Researcher: The target is a universal stress protein from Dehalococcoidia, or perhaps one domain of it. The binder is a minibinder of 75 residues.
Target sequence: MVEKILVPMDGSRKSLKALSYAIDAAKCFNGSIVILRVITLSMLEMAWNSPSSGGPIIKQDFLKEADRRDKRTISRVRKYLRDKLKAVTDNGLEGSFRVMVGDPADSIKQCCQEEKIDLIVMNANNRGWLKRAILGSVTDEILRTSSVPVLVLRPGRK
Starting binder sequence: SPEERFLRAFREEARRLAPEGFSLRPLDEDRVYLELSGLAILILSPFPRDERAVRKLREYAALAKVIHEAQERRR

Computed backbone of the complex, before any changes:
């Protein structure tokens, strides 16, 4: 039966909805939840170039500043996930979170193997289902390549 | 052939699930989807192509039902 559910999260309200449904499913099977956030290089690059972080710096100062901004970004993500993990544990479930840096689809697949995930729960980003290639580029890639079953929640009015 | 056994098991499970409101269709050579009442899409990948397929489909149908009921309660 399903014992371990992976919920990839990108901080959006849709990913929060996916987590709440995964909690309901896990309660029925007394399963556990792993919350995963993948930070891409482009996300780190946007933080490096943020106007609120200052202007350009010299190459050596850039590397030190970039490293500091990476650590701050990861720290904020960990704090956010720790807060969302409370929703899991408040429902009497075991859970954990992970932060990974890299390609989202590759990171999700690696996490599945390392955590021995039985099911991935993700949202679709549009109302098109089956015949549309656009479920969200990460979701579509996971559906094409995953060795773990994937539950895709339809975005809907209900 | 393995594909014929898969298709037979798949059609048999689809018949069993239809009164419960499920729609079960092969998506392509390697994937199956399971839909309940048009509100949720469960895409199963990879899909086993042997006698375990019926057991897997039953497990996923039970999970989809739980999630669908949870979605209905949140309305």
């Amino acid at each position: 039966m399903v014992e371990k559910i992976l919920v990839p999260m990108d901080g959006s309200r849709k990913s929060l909805k996916a987590l709440s449904y995964a909690i309901d499913a896990a309660k029925c099977f007394n399963g556990s939840i792993v919350i995963l956030r993948v930070i891409t290089l482009s996300m780190l690059e946007m933080a490096w170039n943020s106007p609120s972080s200052g202007g350009p710096i010299i190459k050596q100062d850039f590397l030190k500043e970039a490293d500091r901004r990476d650590k701050r970004t990861i720290s904020r993500v960990r704090k956010y996930l720790r807060d969302k993990l409370k929703a899991v544990t408040d429902n009497g479930l075991e859970g954990s979170f992970r932060v990974m840096v890299g390609d989202p689809a590759d990171s999700i697949k690696q996490c599945c193997q390392e955590e021995k995930i039985d099911l991935i729960v993700m949202n679709a980003n549009n109302r098109g289902w089956l015949k549309r290639a656009i479920l969200g580029s990460v979701t579509d890639e996971i559906l094409r390549t995953s060795s773990v079953p994937v539950l895709v929640l339809r975005p809907g009015r209900k | 052939s393995p594909e014929e056994r898969f298709l037979r098991a798949f059609r048999e499970e689809a018949r069993r699930l239809a009164p419960e409101g499920f729609s079960l269709r092969p998506l392509d050579e390697d994937r199956v989807y399971l839909e309940l009442s048009g509100l949720a899409i469960l895409i199963l990948s990879p899909f086993p192509r042997d006698e375990r397929a019926v057991r897997k489909l039953r497990e996923y149908a039970a999970l989809a039902k739980v999630i669908h009921e949870a979605q209905e309660r949140r309305r």
Where does the binder sit?

Modeller: On a patch made of a target helix, Ser20 to Phe29, and a neighbouring strand, Val150 to Arg154, with Trp129, Leu130 and Leu143 close by. The binder's strand 3 runs along that target strand, where Ile41 and Ile43 form backbone hydrogen bonds with the target's Val152 and Val150. Binder helix 2 covers the target helix, with Leu63 and Ile67 against Ala25. At the edges, binder Glu35 forms a salt bridge with target Arg154, and binder Arg74 forms one with target Asp24. Nothing here is measured: the structures and every effect on binding are a model's predictions.

Researcher: Take L44F first, on strand 3. Leu44 lies only loosely near the target's Pro149 and Val150.

Modeller: This mutant is predicted to bind better, and it becomes the reference. Phe44 now rests firmly on target Pro149, and a broad aromatic ring probably suits that proline better than leucine does. The pose also shifts: the side chain of binder Arg31 gains a hydrogen bond to the backbone of target Arg144, while binder Pro46 leaves target Ser147.

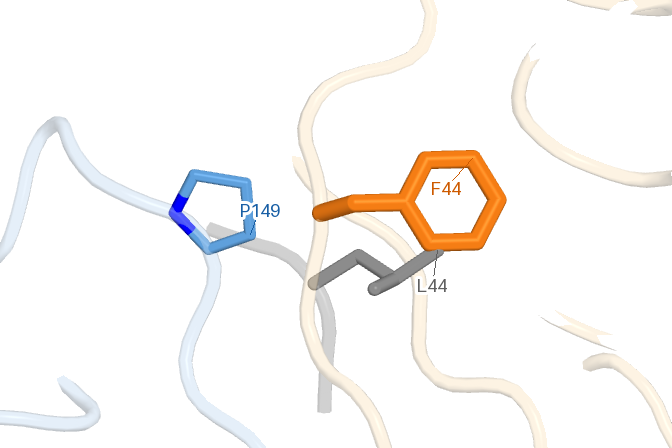
Close-up of L44F, with the old side chain gray, the new one orange and the target's Pro149 blue. Only one of the repeated predictions is pictured each time, with dashes for its possible hydrogen bonds; the text follows the consensus of the predictions, so the two can differ.

Researcher: Next come four replacements together: A40L and I41V on strand 3, L63M and I67V on helix 2.

Modeller: Together they are expected to enhance affinity, and all four are carried forward. Leu40 reaches target Trp129 and Leu130 and takes over the backbone hydrogen bond with Val152, which residue 41 gives up. On the helix, Met63 keeps Ala25 and Phe29 and adds Cys28, while Val67 keeps Tyr21 and Ala25 and adds Asp24. Greater nonpolar contact may be the reason, but the mutant cannot say which replacement matters.

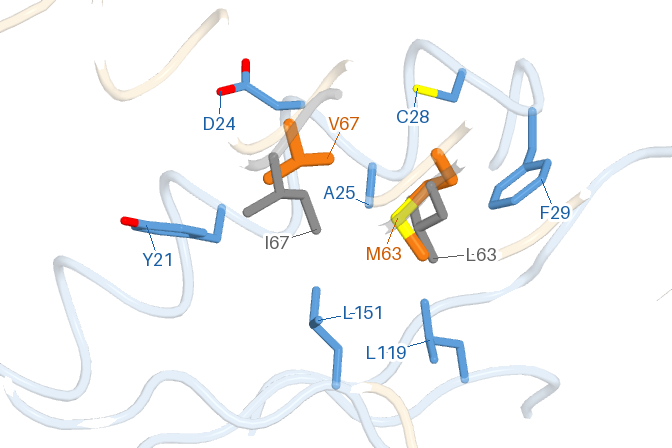
Close-up of L63M and I67V, with the target's Tyr21, Asp24, Ala25, Cys28 and Phe29 among the residues drawn.

Researcher: What about R75K, at the binder's C-terminal end?

Modeller: Predicted binding is essentially unchanged, so the reference stays. Arg75 sits near target Arg157, a like charge, and Lys75 makes no lasting contact. Since both side chains are positive, the replacement probably changes little.

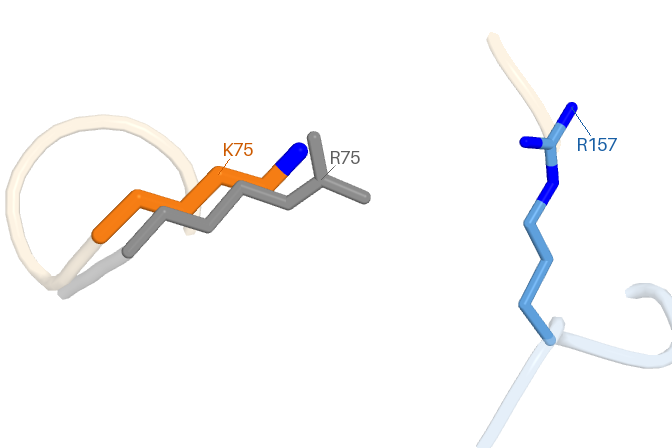
Close-up of R75K, with the target's Arg157.

Researcher: And R31L? The side chain of Arg31, in a loop, hydrogen-bonds to the backbone of target Leu143 and lies against target Arg144.

Modeller: It is expected to leave affinity about where it was, and the reference is kept. Leu31 still lies against Arg144 but cannot make the hydrogen bond. Binder Asp28 gains a salt bridge with Arg144, which may offset that loss.

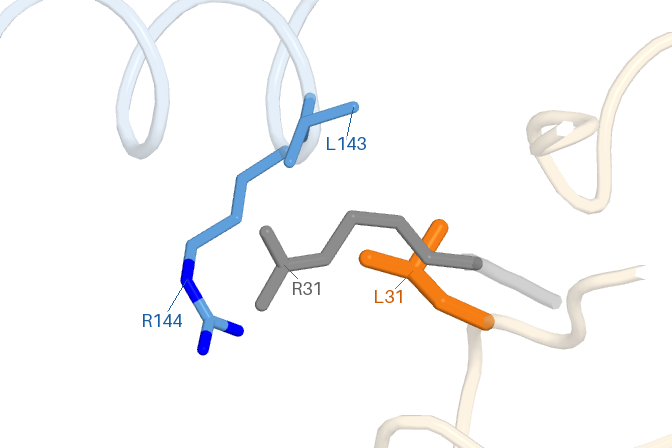
Close-up of R31L, with the old binder laid onto the new pose and the target's Leu143 and Arg144 drawn.

Researcher: Now L39F, at the start of strand 3, where Leu39 touches the target's Tyr21.

Modeller: No real change in binding is predicted, and the reference stands. Phe39 leaves Tyr21 and only grazes target Arg154. Elsewhere, binder Ser45 gains hydrogen bonds to the backbone of target Ser146 and Val148, and Pro46 returns to Ser147. Those gains may balance the lost contact.

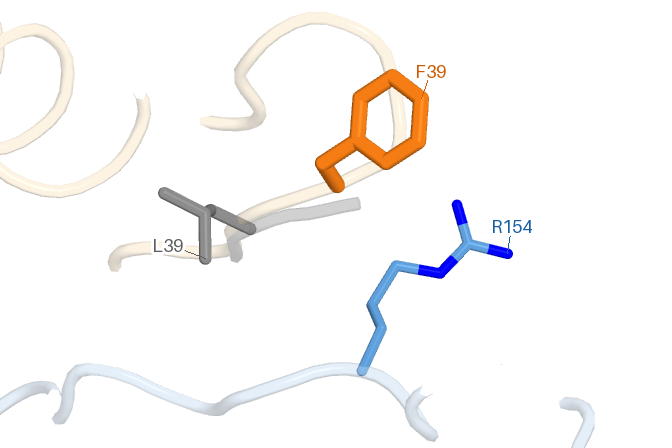
Close-up of L39F, with the old binder laid onto the new pose and the target's Arg154 drawn.

Researcher: Consider E35Y with G38I. Glu35 holds the salt bridge to target Arg154, and Gly38 forms a backbone hydrogen bond with the same residue.

Modeller: This mutant is predicted to bind far worse, and it is dropped. The model no longer places the binder reliably, so its new contacts cannot be read. Tyrosine carries no negative charge to pair with Arg154, which may contribute, but the share due to each replacement is unknown.

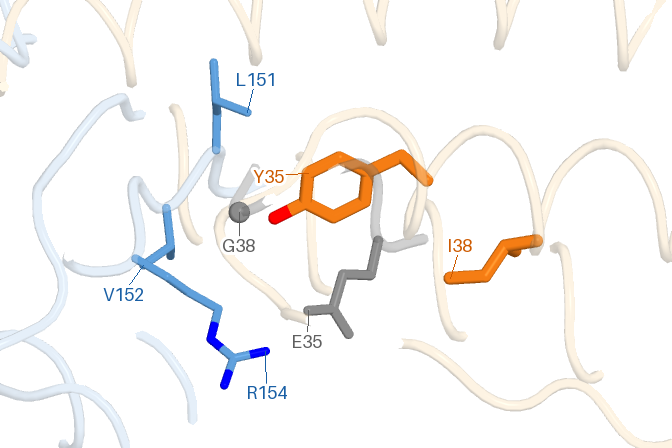
Close-up of E35Y and G38I, with the mutant laid onto the earlier design's pose and the target's Leu151, Val152 and Arg154 drawn.

Researcher: A70E puts an acid on helix 2, where Ala70 lies at the margin of target Asp24.

Modeller: It is predicted to bind better, and Glu70 joins the reference. The contacts don't explain this: Glu70 is no closer to Asp24 than alanine was, and both acids are negative. The one gain lies elsewhere, where binder Leu40 now meets target Leu153.

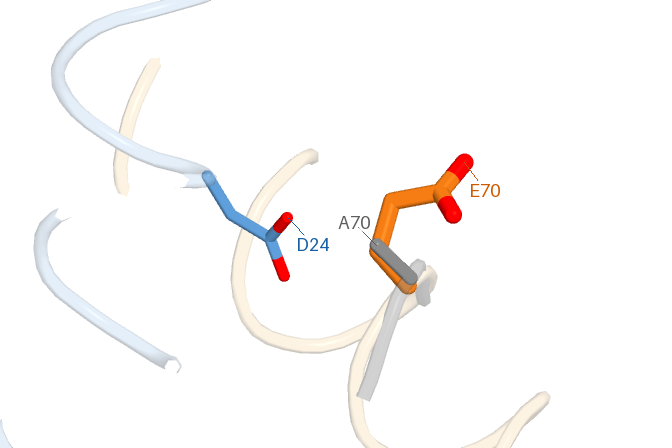
Close-up of A70E, with the target's Asp24.

Researcher: What does S45N do, in the loop after strand 3? Ser45 has only light contact with target Ser146, Ser147 and Val148.

Modeller: It is expected to make little difference to affinity, so serine stays in the reference. Asn45 finds no lasting partner in this pose. Giving up such light contacts probably costs little.

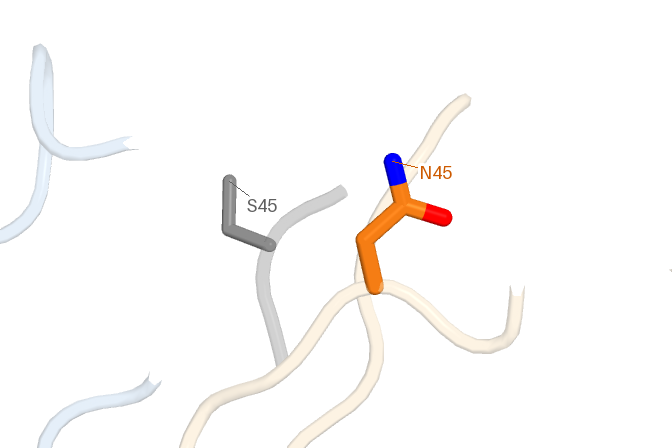
Close-up of S45N, with the old binder laid onto the new pose and no target residue close enough to be drawn.

Researcher: On strand 3, try V41L together with I43W.

Modeller: The pair is expected to reduce affinity, and the reference is unchanged. Val41 had been touching target Trp129 and Leu130 and bonding to the backbone of Val152; Leu41 touches Leu151 instead. Ile43 had been on Leu143 and bonded to the backbone of Val150; Trp43 moves to Pro149. Both backbone hydrogen bonds vanish, perhaps because the larger side chains fit poorly along this strand.

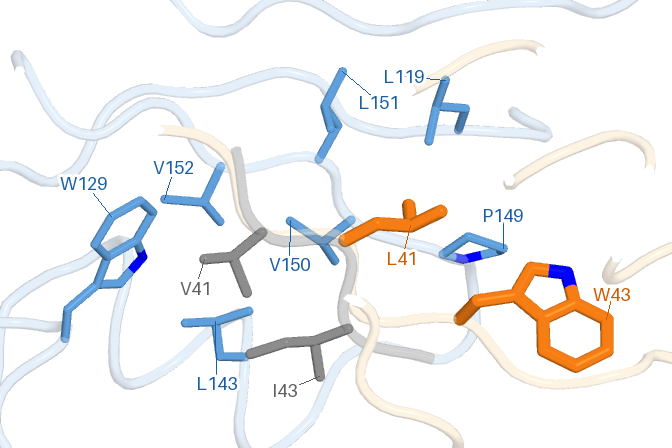
Close-up of V41L and I43W, with the target's Trp129, Leu143, Pro149, Val150 and Val152 among the residues drawn.

Researcher: Then L39T and I43V on strand 3, with A64V on helix 2.

Modeller: Better binding is predicted, and all three enter the reference. Thr39 keeps the backbone hydrogen bond with target Arg154. Val43 keeps both its contact with Leu143 and its backbone bond to Val150, while Val64 adds a faint touch on Leu151. Nearby, the backbone of binder Gly38 gains a hydrogen bond to target Arg127, and Leu42 settles on Pro149 and Val150, though Val41 leaves Trp129. The smaller side chains at 39 and 43 may let the strand settle, but the three effects cannot be separated.

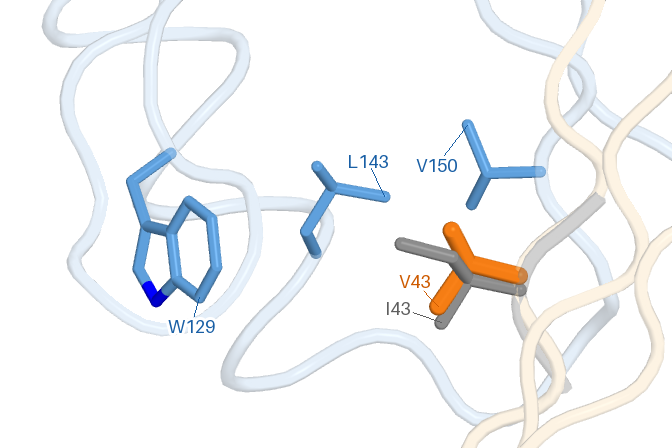
Close-up of I43V, with the target's Trp129, Leu143 and Val150.

Researcher: How about L40Q, V41I and L42D on strand 3, plus E59V on helix 2?

Modeller: This mutant is predicted to bind much worse, and none of it is kept. The pose shifts and the strand pairs differently: Gln40 takes the backbone bond to target Arg154 that Thr39 had, and Asp42 takes the one to Val152 that Val41 had. Asp42 even gains a salt bridge with Arg154. Still, Leu40 and Leu42 had covered Leu151 and its neighbours, and polar side chains probably cannot replace that nonpolar contact. Val59 barely meets Phe29.

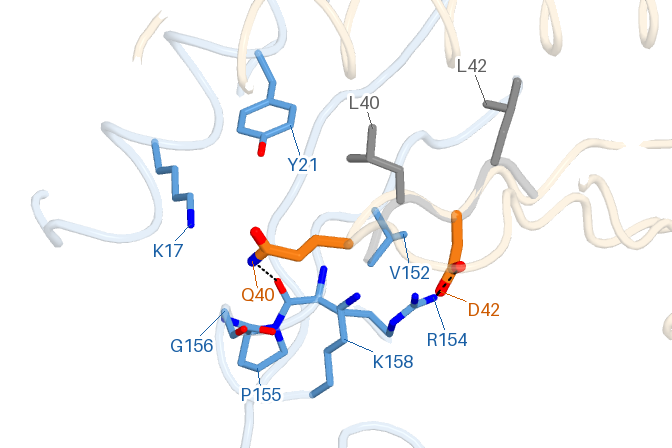
Close-up of L40Q and L42D, with the target's Tyr21, Val152, Arg154 and Gly156 among the residues drawn.

Researcher: Another set: Y33F on strand 2, V43A on strand 3, M63K and V64I on helix 2.

Modeller: Together they are expected to reduce affinity, so the reference holds. Phe33 gains contact with target Trp129, Leu130 and Leu143, and Ile64 matches Val64. But Ala43 loses Leu143 while keeping its backbone bond, and Lys63 keeps Phe29 but loses Ala25 and Cys28. Lost nonpolar contact at 43 and 63 may outweigh the gain at 33.

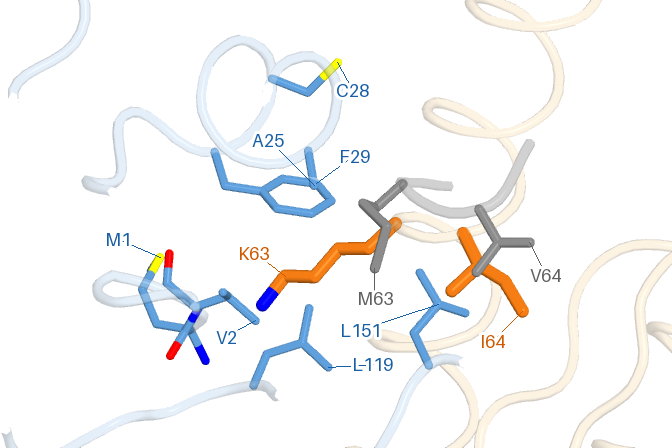
Close-up of M63K and V64I, with the target's Ala25, Cys28, Phe29 and Leu151 among the residues drawn.

Researcher: What of L42Y with S45L?

Modeller: A large loss of binding is predicted, and the reference remains. Leu42 spans target Pro149, Val150 and Leu151, whereas Tyr42 keeps only Pro149. Leu45 has no lasting contact, and binder Phe44 also comes away from Pro149. Tyrosine's bulk and polar hydroxyl may suit this spot poorly, though Leu45 could share the blame.

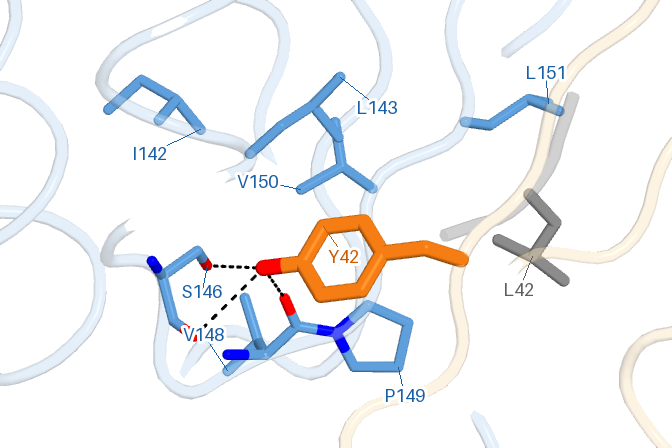
Close-up of L42Y, with the target's Leu143, Pro149, Val150 and Leu151 among the residues drawn.

Researcher: And T39W, L40T and V41I on strand 3, with Y60K on helix 2?

Modeller: Binding is predicted to be far worse, and the reference stays put. The binder has no dependable position in the model, so only the former contacts can be discussed. Leu40 had covered target Tyr21, Leu151 and Leu153, and Tyr60 had touched Val2 and Pro149. Swapping nonpolar Leu40 for small, polar threonine may hurt, but the four replacements cannot be told apart.

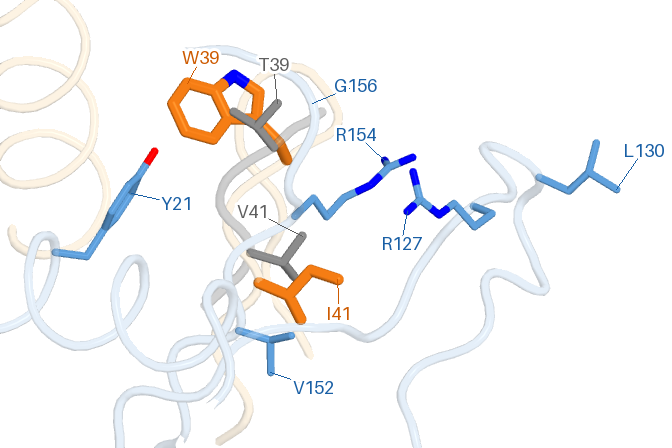
Close-up of T39W and V41I, with the target's Tyr21, Arg127, Leu130, Val152 and Arg154 among the residues drawn.

Researcher: P48E lies in a loop, away from the target. Does it matter?

Modeller: It is expected to reduce affinity, so Pro48 is retained. Neither side chain touches the target. Binder Gly38 loses its bond to Arg127 and Leu42 loses Pro149, while Val41 regains Trp129. Why a distant replacement does this is not clear from the contacts.

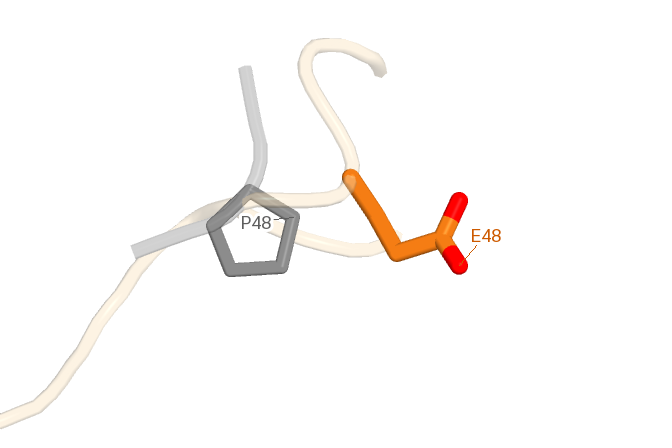
Close-up of P48E, with no target residue close enough to be drawn.

Researcher: S45N again, this time with L36I on strand 2.

Modeller: Now the mutant is predicted to bind better, and both replacements join the reference. The side chain of Asn45 hydrogen-bonds to the backbone of target Leu143 and Arg144, where serine made only loose contact. That polar pairing may help. Residue 36 touches nothing on the target before or after, yet its part cannot be excluded, since S45N alone changed little in an earlier reference.

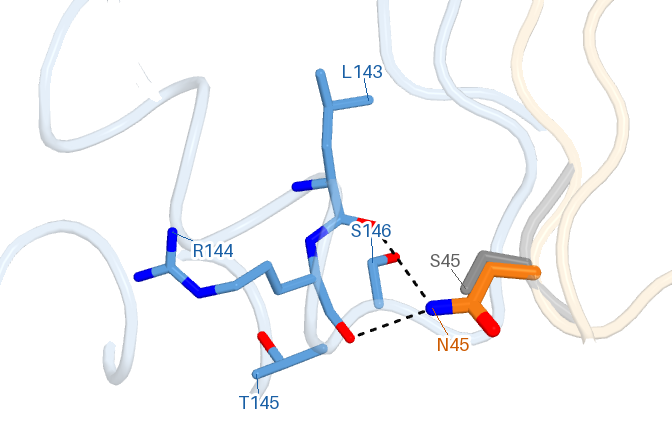
Close-up of S45N, with the target's Leu143, Arg144, Thr145 and Ser146.

Researcher: Try E35I, L40R, N45I and Y60M together.

Modeller: This mutant is predicted to bind far worse, and it is set aside. Ile35 touches target Trp129 but loses the salt bridge to Arg154. Arg40 leaves the nonpolar group for Arg154, Pro155 and Gly156, Ile45 loses the hydrogen bonds of Asn45, and Met60 trades Met1 for Phe29. The pose shifts too. Placing Arg40 beside Arg154, a like charge, is one plausible cost among several.

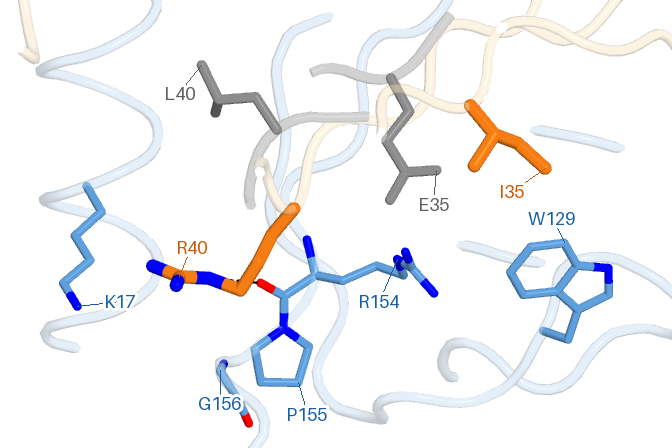
Close-up of E35I and L40R, with the old binder laid onto the new pose and the target's Trp129, Arg154, Pro155 and Gly156 among the residues drawn.

Researcher: And R31M, back in the loop by target Leu143?

Modeller: Weaker binding is predicted, and Arg31 stays. Met31 cannot make arginine's hydrogen bond to the backbone of Leu143 and only brushes that residue. Asn45 loses its hydrogen bonds as well, so this polar corner probably loosens. Met63 gains Leu119 and Tyr60 gains Pro149, apparently without making up for it.

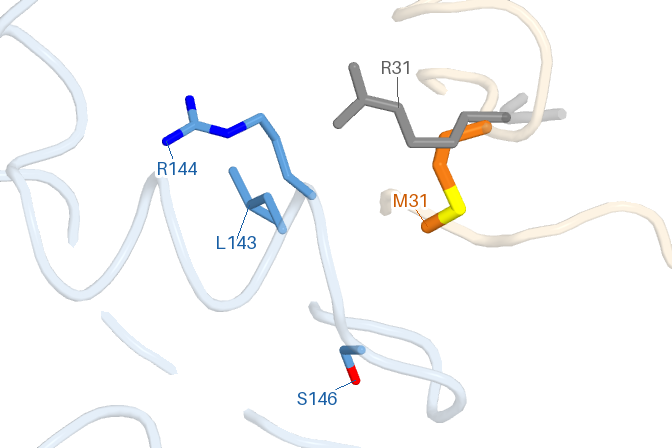
Close-up of R31M, with the target's Leu143, Arg144 and Ser146.

Researcher: Which design stands as the best?

Modeller: The mutant that brought in L36I and S45N. It is predicted to bind far better than the starting design, with a confidently modelled interface.
Final binder sequence: SPEERFLRAFREEARRLAPEGFSLRPLDEDRVYLEISGTLVLVFNPFPRDERAVRKLREYAAMVKVVHEEQERRR

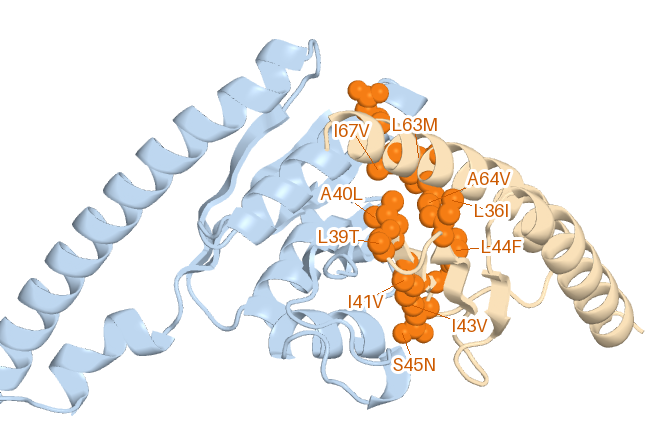
The whole final complex, with the target pale blue, the binder pale orange and the side chains that differ from the start as orange spheres.

Researcher: So what does this target want from a binder?

Modeller: The predictions favor a nonpolar strand paired with the target's Val150 to Arg154. Leucine suits positions 40 and 42, and valine suits 41 and 43; polar or bulkier choices there appear only in mutants predicted to be worse, though always alongside other replacements. Phe44 on Pro149 has clearer support, having been tried alone.

Around that strand, the predictions favor keeping Glu35 opposite Arg154, and Arg31 and Asn45 for the backbone near Leu143. Arginine at 31 is not an absolute need, since leucine was neutral in an earlier reference. On helix 2, Met63 and Val67 suit the nonpolar face of the target helix, and Arg74 pairs with Asp24. Glu70 is favored too, for reasons the contacts don't show.

What to avoid is charge or polarity in place of Leu40 or Leu42, and oversized side chains along the strand. Pro48 is a caution that a residue far from the target can still matter.